# Nanobody design against a TNase-like protein

The target is a TNase-like domain-containing protein from Actinomycetota.

Target sequence: MARRLVGLLLLLASCSAHQVQLTVQAPATFSSEPGGYEDVTVIRVIDGDTVEVRIEAVTPGPGAGFGEVGEEHRVRLIGIDTPETVKPASPVECFGKEASAAAEALLGGQQVRLVKDVEEVDGFERLLRYVYIGDELANARLVANGYAHAYTYPPNVRHSQLFVQLEHDARVGNRGLWSADTCNGED

Starting nanobody, numbered sequentially: QVQLVETGGGLVQAGGSLRLSCAASGNTPIIYFMGWYRQAPGKQRELVAAIMILGEKYYADSVQGRFTISRDNAKNAVYLQMNSLTPEDTAVYFCNANFYPSGRGHEQYFYWGQGTQVTVSS

Structure prediction before any mutation:
């Protein structure tokens, strides 16, 4: 009978991993958009402010871009900036994996609507969009729960005042990256 | 507290010109961009022109070639030269500034002026 060596029991210190907290709702602003949008399926969440989608339908109007049904695109969420996790030559930032997990929980595999602002694409060929789950602005929800900074860059500024207010509220509420238990606002 | 003060609005005939000025006062952090929005009756407020801290400019398609934005960083001031005005340019024009946070203790702020009326008669 071969005796199995009973190795030293390694106590895995289970530090509480951050659990995604998306309990703060964003305003439902879809009805205030100028008309036109793209219905998409989120194929993959790349990081907290970038997803890959497939276009399923296009309703014409100022909020619809030039993408066609069946095309797959990377989408950059307008007006927000999450801590980096996957950017080449950049270190992983505090709360970057948590922001990616929040975006995955919110958007992964979902049917959503895309609404453009002024510009179709950024310099990396990503669609620039607001992302709606029903009437709720997902961009705003990530900010409100402390997974993203507000990031204002003209001309795509239709919701920037909302995002700045929501970041303020998240800071005051010590949510997500603003908590002393996580990053204390240091990313 | 930051305050934005607009001047230069008024009544002008179609084809005329106006120059809007806006200055930020108070203890201002680094200003990321300054700009002008407008709101016509029954319409949403729209971005007309913006100028970034490093001088990059944006213009709405409806004003491209007619309006020129500039800034004086030493005065924290922004100017909008509006030429070849049409009745469709009639609106309340709002100065806007977004202050970029310097360090972790500062958050971004959106500040608005009170607005100045521009009326273009046909």
């Amino acid at each position: 009978m071969a005796r199995r060596l009973v190795g030293l029991l390694l106590l895995l210190a289970s530090c509480s991993a951050h659990q995604v907290q998306l309990t703060v709702q964003a305003p439902a602003t879809f009805s205030s958009e100028p008309g036109g949008y793209e219905d998409v399926t989120v194929i993959r969440v790349i990081d907290g402010d970038t997803v890959e989608v497939r276009i399923e339908a296009v309703t014409p109007g100022p909020g619809a871009g030039f993408g066609e049904v069946g095309e797959e695109h990377r989408v950059r969420l307008i007006g927000i900036d999450t801590p980096e996790t996957v950017k080449p030559a950049s270190p992983v930032e505090c709360f970057g994996k948590e922001a990616s997990a929040a975006a995955e929980a919110l958007l992964g595999g979902q049917q959503v609507r895309l609404v453009k602002d002024v510009e179709e694409v950024d310099g990396f060929e990503r669609l620039l969009r607001y992302v709606y789950i029903g009437d709720e602005l997902a961009n705003a929800r990530l900010v409100a729960n402390g997974y993203a900074h507000a990031y204002t860059y003209p001309p795509n500024v239709r919701h920037s005042q909302l995002f700045v207010q929501l970041e303020h509220d998240a800071r005051v509420g010590n949510r997500g990256l603003w908590s002393a238990d996580t990053c204390n606002g240091e990313d | 507290q930051v305050q934005l003060v607009e001047t230069g609005g008024g009544l002008v005939q179609a084809g005329g010109s106006l120059r809007l000025s806006c200055a930020a006062s108070g203890n201002t952090p680094i200003i990321y961009f300054m700009g002008w929005y407008r709101q016509a009756p029954g319409k949403q407020r729209e971005l007309v022109a913006a100028i970034m801290i490093l001088g990059e400019k944006y213009y709405a398609d409806s004003v491209q070639g007619r309006f020129t934005i500039s800034r004086d960083n030493a005065k924290n001031a922004v100017y909008l030269q509006m030429n070849s005005l049409t009745p469709e340019d009639t609106a309340v024009y709002f100065c806007n500034a977004n202050f970029y946070p310097s360090g972790r203790g500062h958050e971004q702020y959106f500040y608005w002026g009170q607005g100045t009326q521009v009326t273009v008669s046909s």

All structures and binding outcomes here are computational predictions, and none has been measured.

## Design 1: F33->N

The binder's F33 lies in CDR1, with no assignable contacts because the starting nanobody has no reliable pose. Predicted affinity after F33->N stands below that of the start, which remains the current lead. The variant also lacks a dependable pose, so contacts cannot explain the drop.

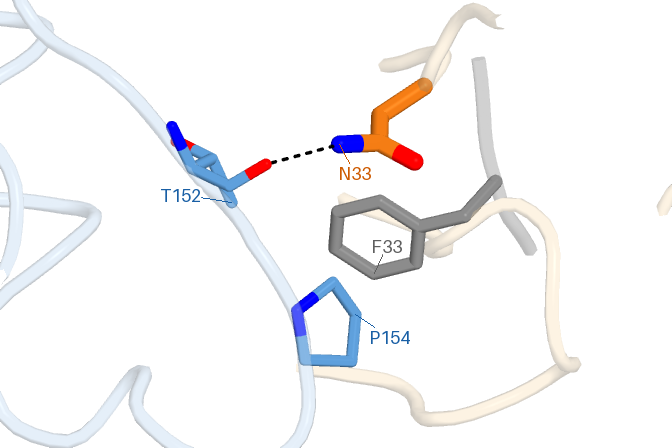
F33->N near target T152 and P154, with the old side chain gray, the new one orange and target residues blue. Only one of the repeated predictions is pictured each time, with dashes for its possible hydrogen bonds; the text goes by what most predictions agree on, which may be fewer bonds.

## Design 2: Y32->F/A50->S

These mutations remove a hydroxyl in CDR1 and add one in CDR2, at positions with no established contacts. Modelled engagement of the target wanes, and both are dropped. The pose stays uncertain, leaving the cause open.

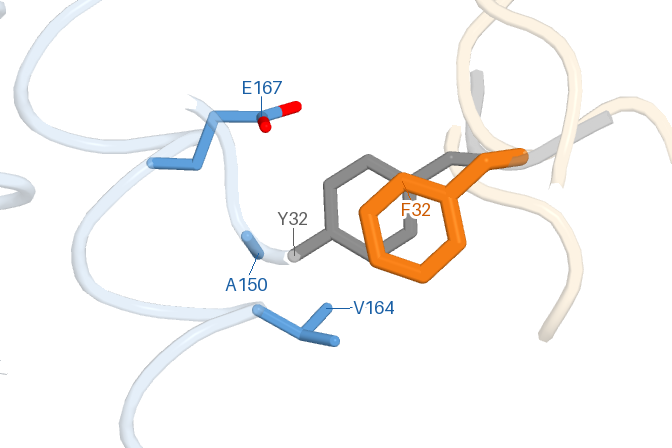
Y32->F with target A150, V164 and E167.

## Design 3: H106->R/F110->L

Both residues belong to the binder's CDR3, and neither has a defined partner yet. With this pair, binding is expected to increase, and the variant becomes the current lead. A credible pose emerges: L110 rests against target S160, Q161 and V164, while R106 grazes H149, E167, R171 and D187. Leucine may fit that helical surface better than a rigid ring, though either mutation could be responsible.

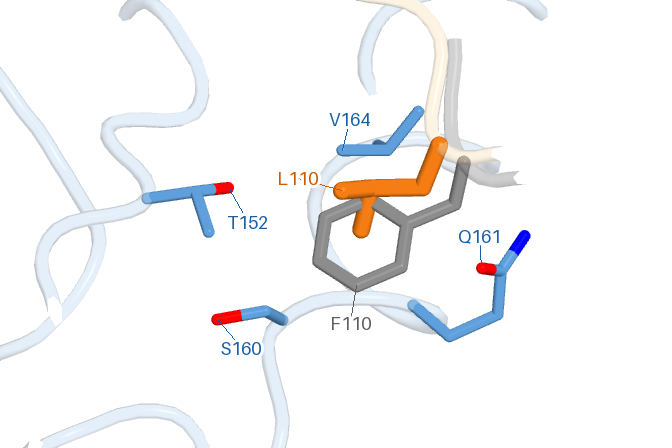
F110->L with target T152, S160, Q161 and V164.

## Design 4: F33->N/E107->G

In the current lead, F33 packs against target T152 and P154. E107, in CDR3, hydrogen-bonds to target H168 and forms a close-packed salt bridge with R171. Predicted affinity after these mutations falls far below the lead's, so neither is kept. No reliable pose survives. Removing a ring and a charged contact together may be too much, but their costs cannot be separated.

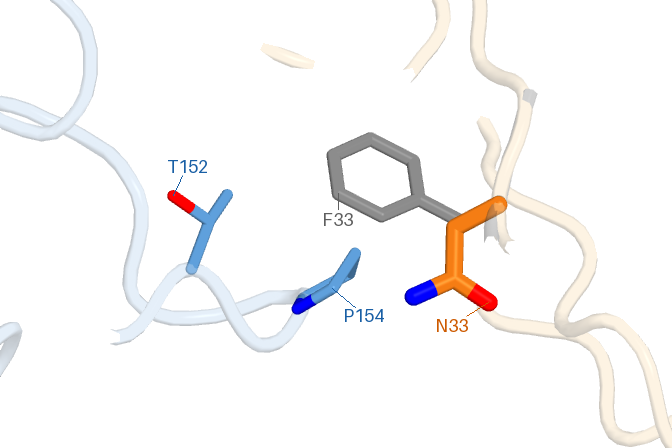
F33->N, overlaid on the earlier pose, with target T152 and P154.

## Design 5: Y32->W/L110->F

The binder's Y32 leans on target Y153, and L110 covers S160, Q161 and V164. Modelled engagement persists essentially unchanged, and the current lead stays. W32 hydrogen-bonds to the target's T152 backbone, while F110 touches only Q161. The new bond may offset the narrower packing.

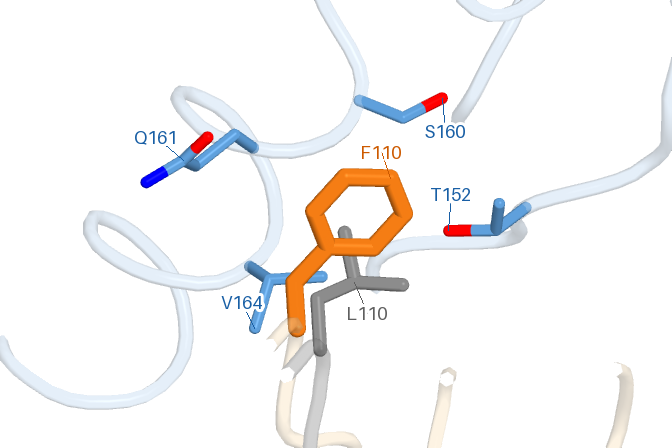
L110->F with target T152, S160, Q161 and V164.

## Design 6: R106->Y/Q108->F

In CDR3, R106 only brushes the target, whereas Q108 hydrogen-bonds to target T152 and the A150 backbone. With both made aromatic, binding is expected to decrease sharply, and the pair is discarded. The pose becomes uncertain. Phenylalanine cannot replace glutamine's side-chain hydrogen bonds, making Q108->F a plausible but unproven cause.

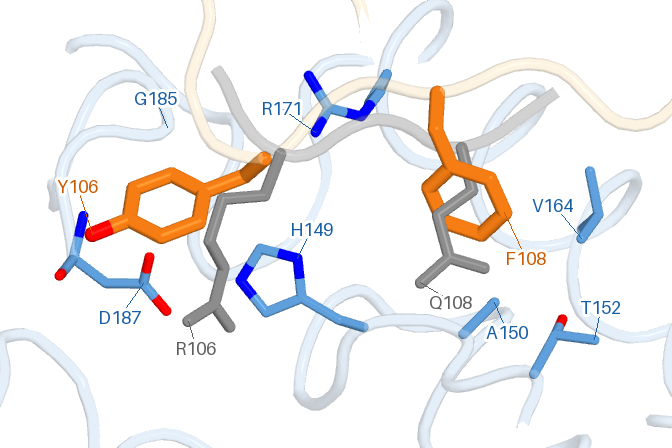
R106->Y/Q108->F, overlaid on the earlier pose, with target residues including H149, A150, T152 and R171.

## Design 7: K57->I/E107->G

The binder's K57, in CDR2, has no persistent target contact, while E107 engages H168 and R171. Computed affinity stands below that of the current lead, which is retained. The model no longer places the binder reliably. Lost glutamate contacts could matter in this setting, as could exposing a hydrophobic isoleucine.

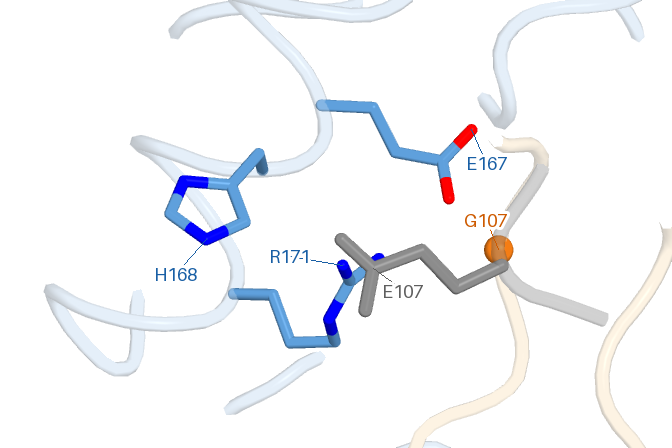
E107->G with target E167, H168 and R171.

## Design 8: F33->T/Y58->H

F33 lies against target T152 and P154, and Y58, in CDR2, against P155. Predicted engagement wanes steeply, and both mutations are set aside. No trustworthy pose remains. Aromatic faces pack well against proline rings, so smaller, more polar replacements probably weaken the hold on this target loop.

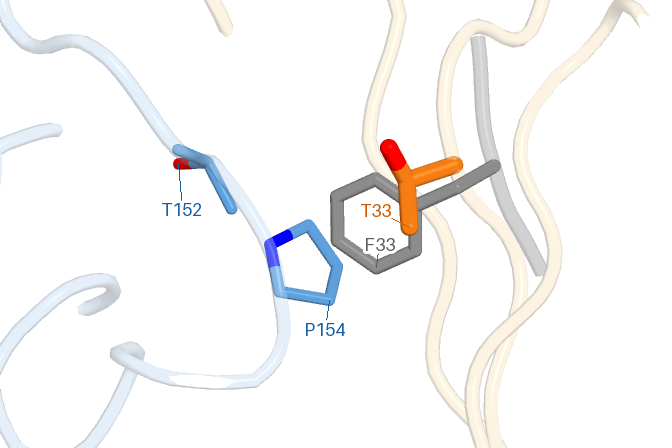
F33->T with target T152 and P154.

## Design 9: Y58->I/R106->Q

Here the mutations replace Y58, the partner of target P155, and the lightly engaged R106. Binding is expected to drop far below that of the current lead, which stands. The variant has no settled pose. Isoleucine may be a poor substitute for a flat ring, although losing arginine's charge could also contribute.

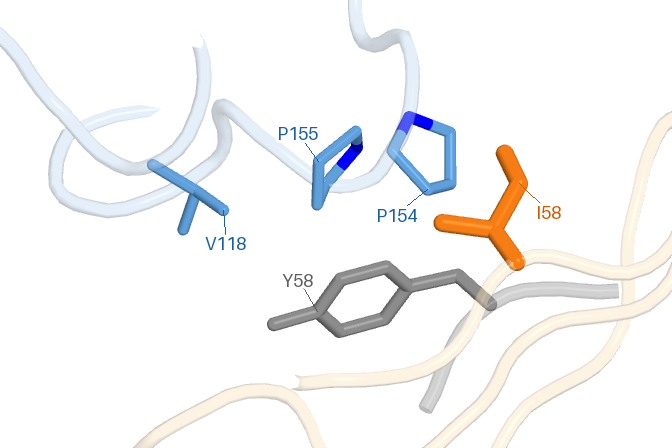
Y58->I with target V118, P154 and P155.

## Design 10: N98->I/L110->M

N98, at the base of CDR3, scarcely reaches target T152, while L110 contacts S160, Q161 and V164. Predicted affinity rises far above the current lead's, and this variant takes over.

I98 now packs against T152, and M110 keeps leucine's partners. Elsewhere, binder E56 gains packing with target Y153, Y58 gains P154, and L47 leaves P155. Q108 trades its hydrogen bond with T152 for one with E167. Nonpolar contact with threonine's methyl group and methionine's flexibility may both improve the seating, but neither mutation is tested alone.

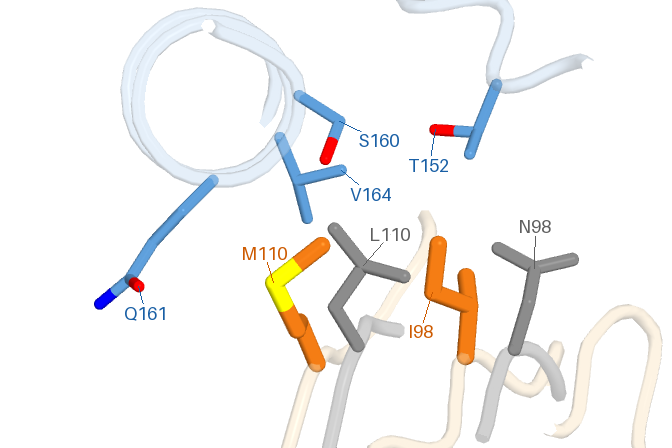
N98->I/L110->M with target T152, S160, Q161 and V164.

## Design 11: A50->L/Y109->S

The binder's small A50 sits against target P154, while Y109, in CDR3, has no steady partner. Modelled engagement weakens greatly, and neither mutation is adopted. The pose is no longer dependable. Leucine may crowd the proline, or tyrosine may have supported CDR3's shape.

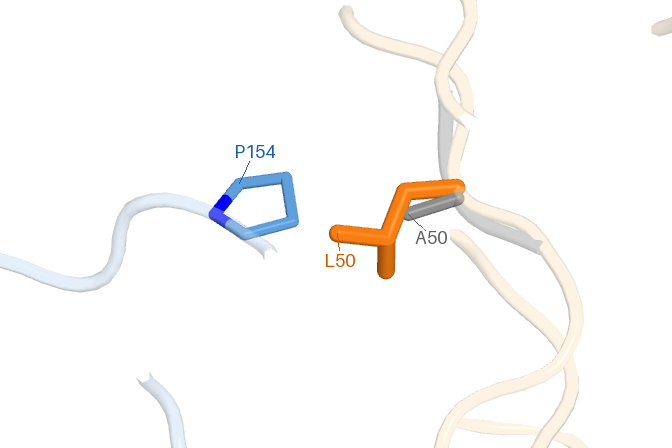
A50->L, overlaid on the earlier pose, with target P154.

## Design 12: F33->N

This mutation alone removes the ring contacting target T152 and P154. Binding is expected to decrease greatly, so F33 stays. N33 only skims Y153 and P154, and the binder shifts. E56 loses Y153, and Y58 loses P154 while picking up target E119. New proline contacts from binder L47 and I98 apparently cannot compensate, suggesting that F33 positions the surrounding interface.

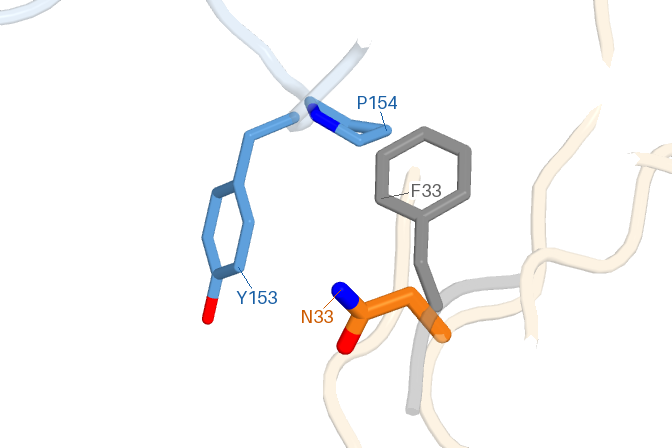
F33->N with target Y153 and P154, the old binder overlaid on the new pose.

## Design 13: M52->V/R106->Y

M52, in CDR2, packs against target Y153 and P154. R106 now packs and hydrogen-bonds with target H149 and forms a salt bridge with D187. Computed affinity stands about level with the current lead's, and the pair is not carried forward. V52 keeps methionine's partners, Y106 rests on G185 and E186, and framework residue W112 loses packing with target Q161. Both mutated positions seem to tolerate alternatives, unless their effects cancel.

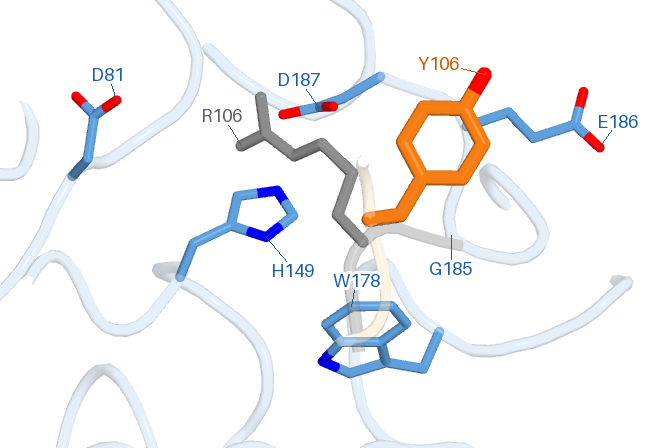
R106->Y with target residues including H149, G185, E186 and D187.

## Design 14: P101->L/G105->S

Within CDR3, P101 has no lasting target contact and G105 just brushes target G185. Predicted engagement intensifies, making this variant the current lead.

L101 also has no steady partner. S105 packs against G185, hydrogen-bonds to its backbone, and bonds to target R171 through its own backbone. Binder R104 also bonds to R171, and Y32 gains packing and a hydrogen bond with T152. Meanwhile, E107's salt bridge disappears, as does packing of R106 on H149 and W112 on Q161. Serine's new bonds may help, but replacing proline could also reshape the loop.

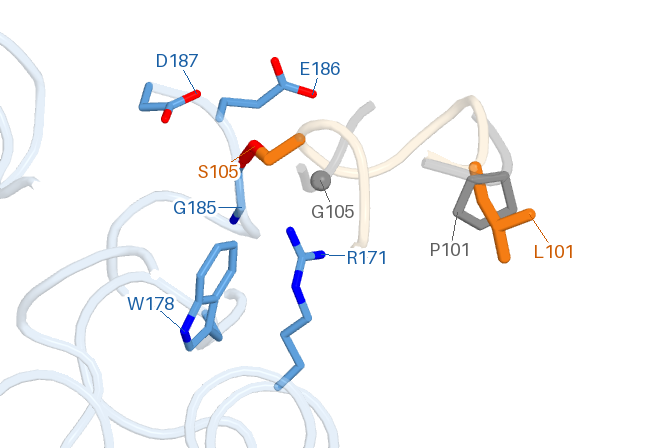
P101->L/G105->S with target residues including R171, W178 and G185.

## Design 15: M110->V

The binder's M110 spans target S160, Q161 and V164. With valine there, binding is expected to decrease sharply, so methionine is retained. V110 misses S160, and W112 exchanges its hydrogen bond to Q161 for simple packing. Phenylalanine also missed S160 in design 5 without an overall penalty, so valine's short, beta-branched shape is a likelier problem than that lost contact alone.

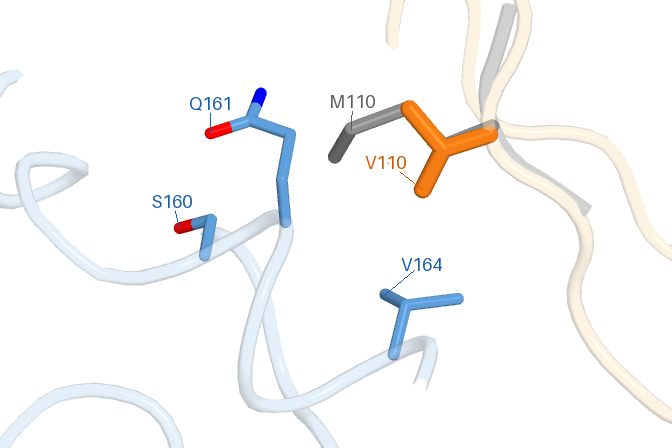
M110->V with target S160, Q161 and V164.

## Design 16: E107->G

The binder's E107 still hydrogen-bonds to target H168 and packs against R171. Predicted affinity after this mutation stands above the current lead's, and the variant replaces it.

G107 hardly touches E167 and R171, but its neighbors gain hydrogen bonds: R106 to the target's N184 backbone, Q108 through its backbone to E167, and Y109 to R171. R104 and S105 release R171, and Y32 loses packing with T152. Glycine's flexibility probably lets CDR3 settle better. Designs 4 and 7 paired it with other mutations in an earlier loop sequence, so its benefit may depend on context.

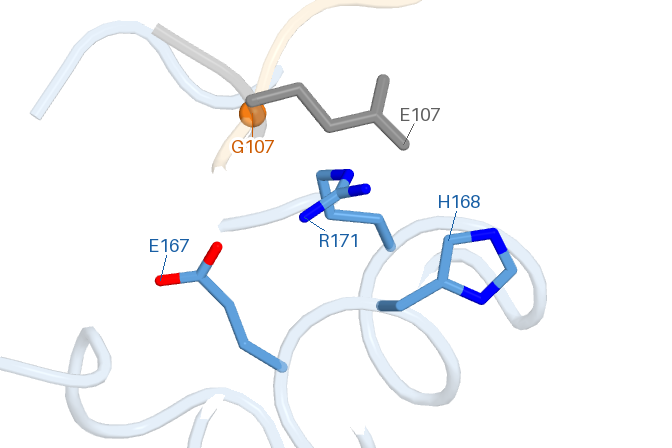
E107->G with target E167, H168 and R171.

## Design 17: F33->N

With CDR3 rearranged, F33 still rests on target T152 and P154. Modelled engagement falls away markedly, and the current lead holds. N33 hydrogen-bonds to the T152 backbone and L47 gains P155. However, E56 loses packing with Y153, Y58 loses P154, and Q108 loses its bond to A150. A hydrogen bond seems a poor exchange for the ring's broad surface.

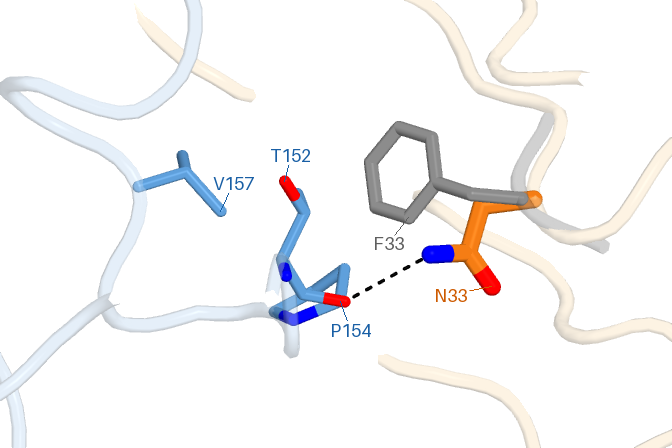
F33->N with target T152, P154 and V157.

## Design 18: F33->N/Y109->E

Alongside F33, this design replaces Y109, which packs against target H168 and hydrogen-bonds to R171. Binding is expected to decrease greatly, and neither mutation is kept. N33 again bonds to the T152 backbone, E109 forms a salt bridge with R171, and W112 regains packing with Q161. R106 loses its bonds to R171 and N184, and Q108 loses one to E167. F33->N alone already carries a large penalty, so glutamate's own effect is unclear.

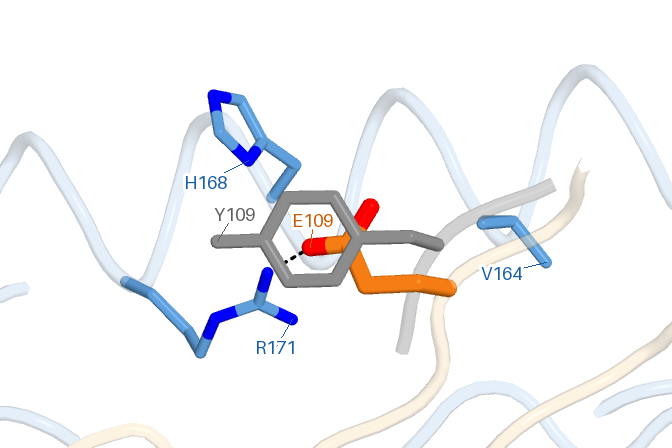
Y109->E with target V164, H168 and R171.

## The resulting nanobody

Design 16 is the best overall, with a confidently modelled interface and predicted binding far above the start's. It carries N98->I/P101->L/G105->S/H106->R/E107->G/F110->M.

Final sequence: QVQLVETGGGLVQAGGSLRLSCAASGNTPIIYFMGWYRQAPGKQRELVAAIMILGEKYYADSVQGRFTISRDNAKNAVYLQMNSLTPEDTAVYFCNAIFYLSGRSRGQYMYWGQGTQVTVSS

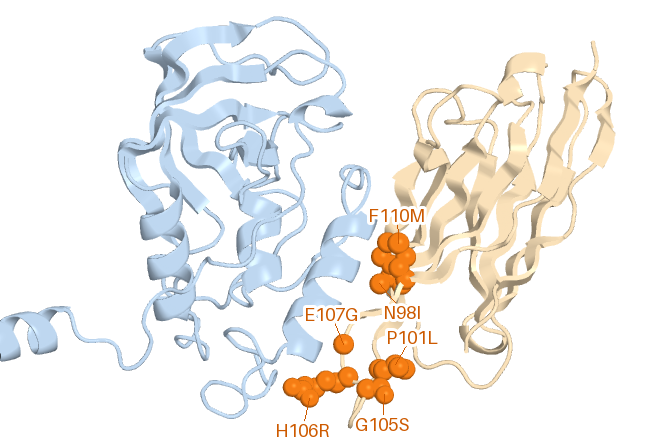
The final complex, with the target pale blue, the binder pale orange and mutated side chains as orange spheres.

## What this target wants

The predictions favor a largely nonpolar cradle for the target's T152–V157 loop. Binder F33 has the clearest support, joined by I98, a small A50, M52, aromatic Y58, and framework residues Y37 and L47. Y32 and E56 add hydrogen bonds.

Against the target's helix, they favor a long hydrophobic side chain at binder position 110, with W112 bonding to Q161. Farther along, CDR3 needs hydrogen-bonding groups: Q108 for A150 and E167, Y109 for R171, and R106 for R171 and N184, although position 106 appears more tolerant. Flexible G107 seems to help arrange these bonds.

The predictions argue most clearly against asparagine at 33 and valine at 110. Paired mutations also suggest avoiding bulk at 50, loss of tyrosine at 58, and a nonpolar residue at 108.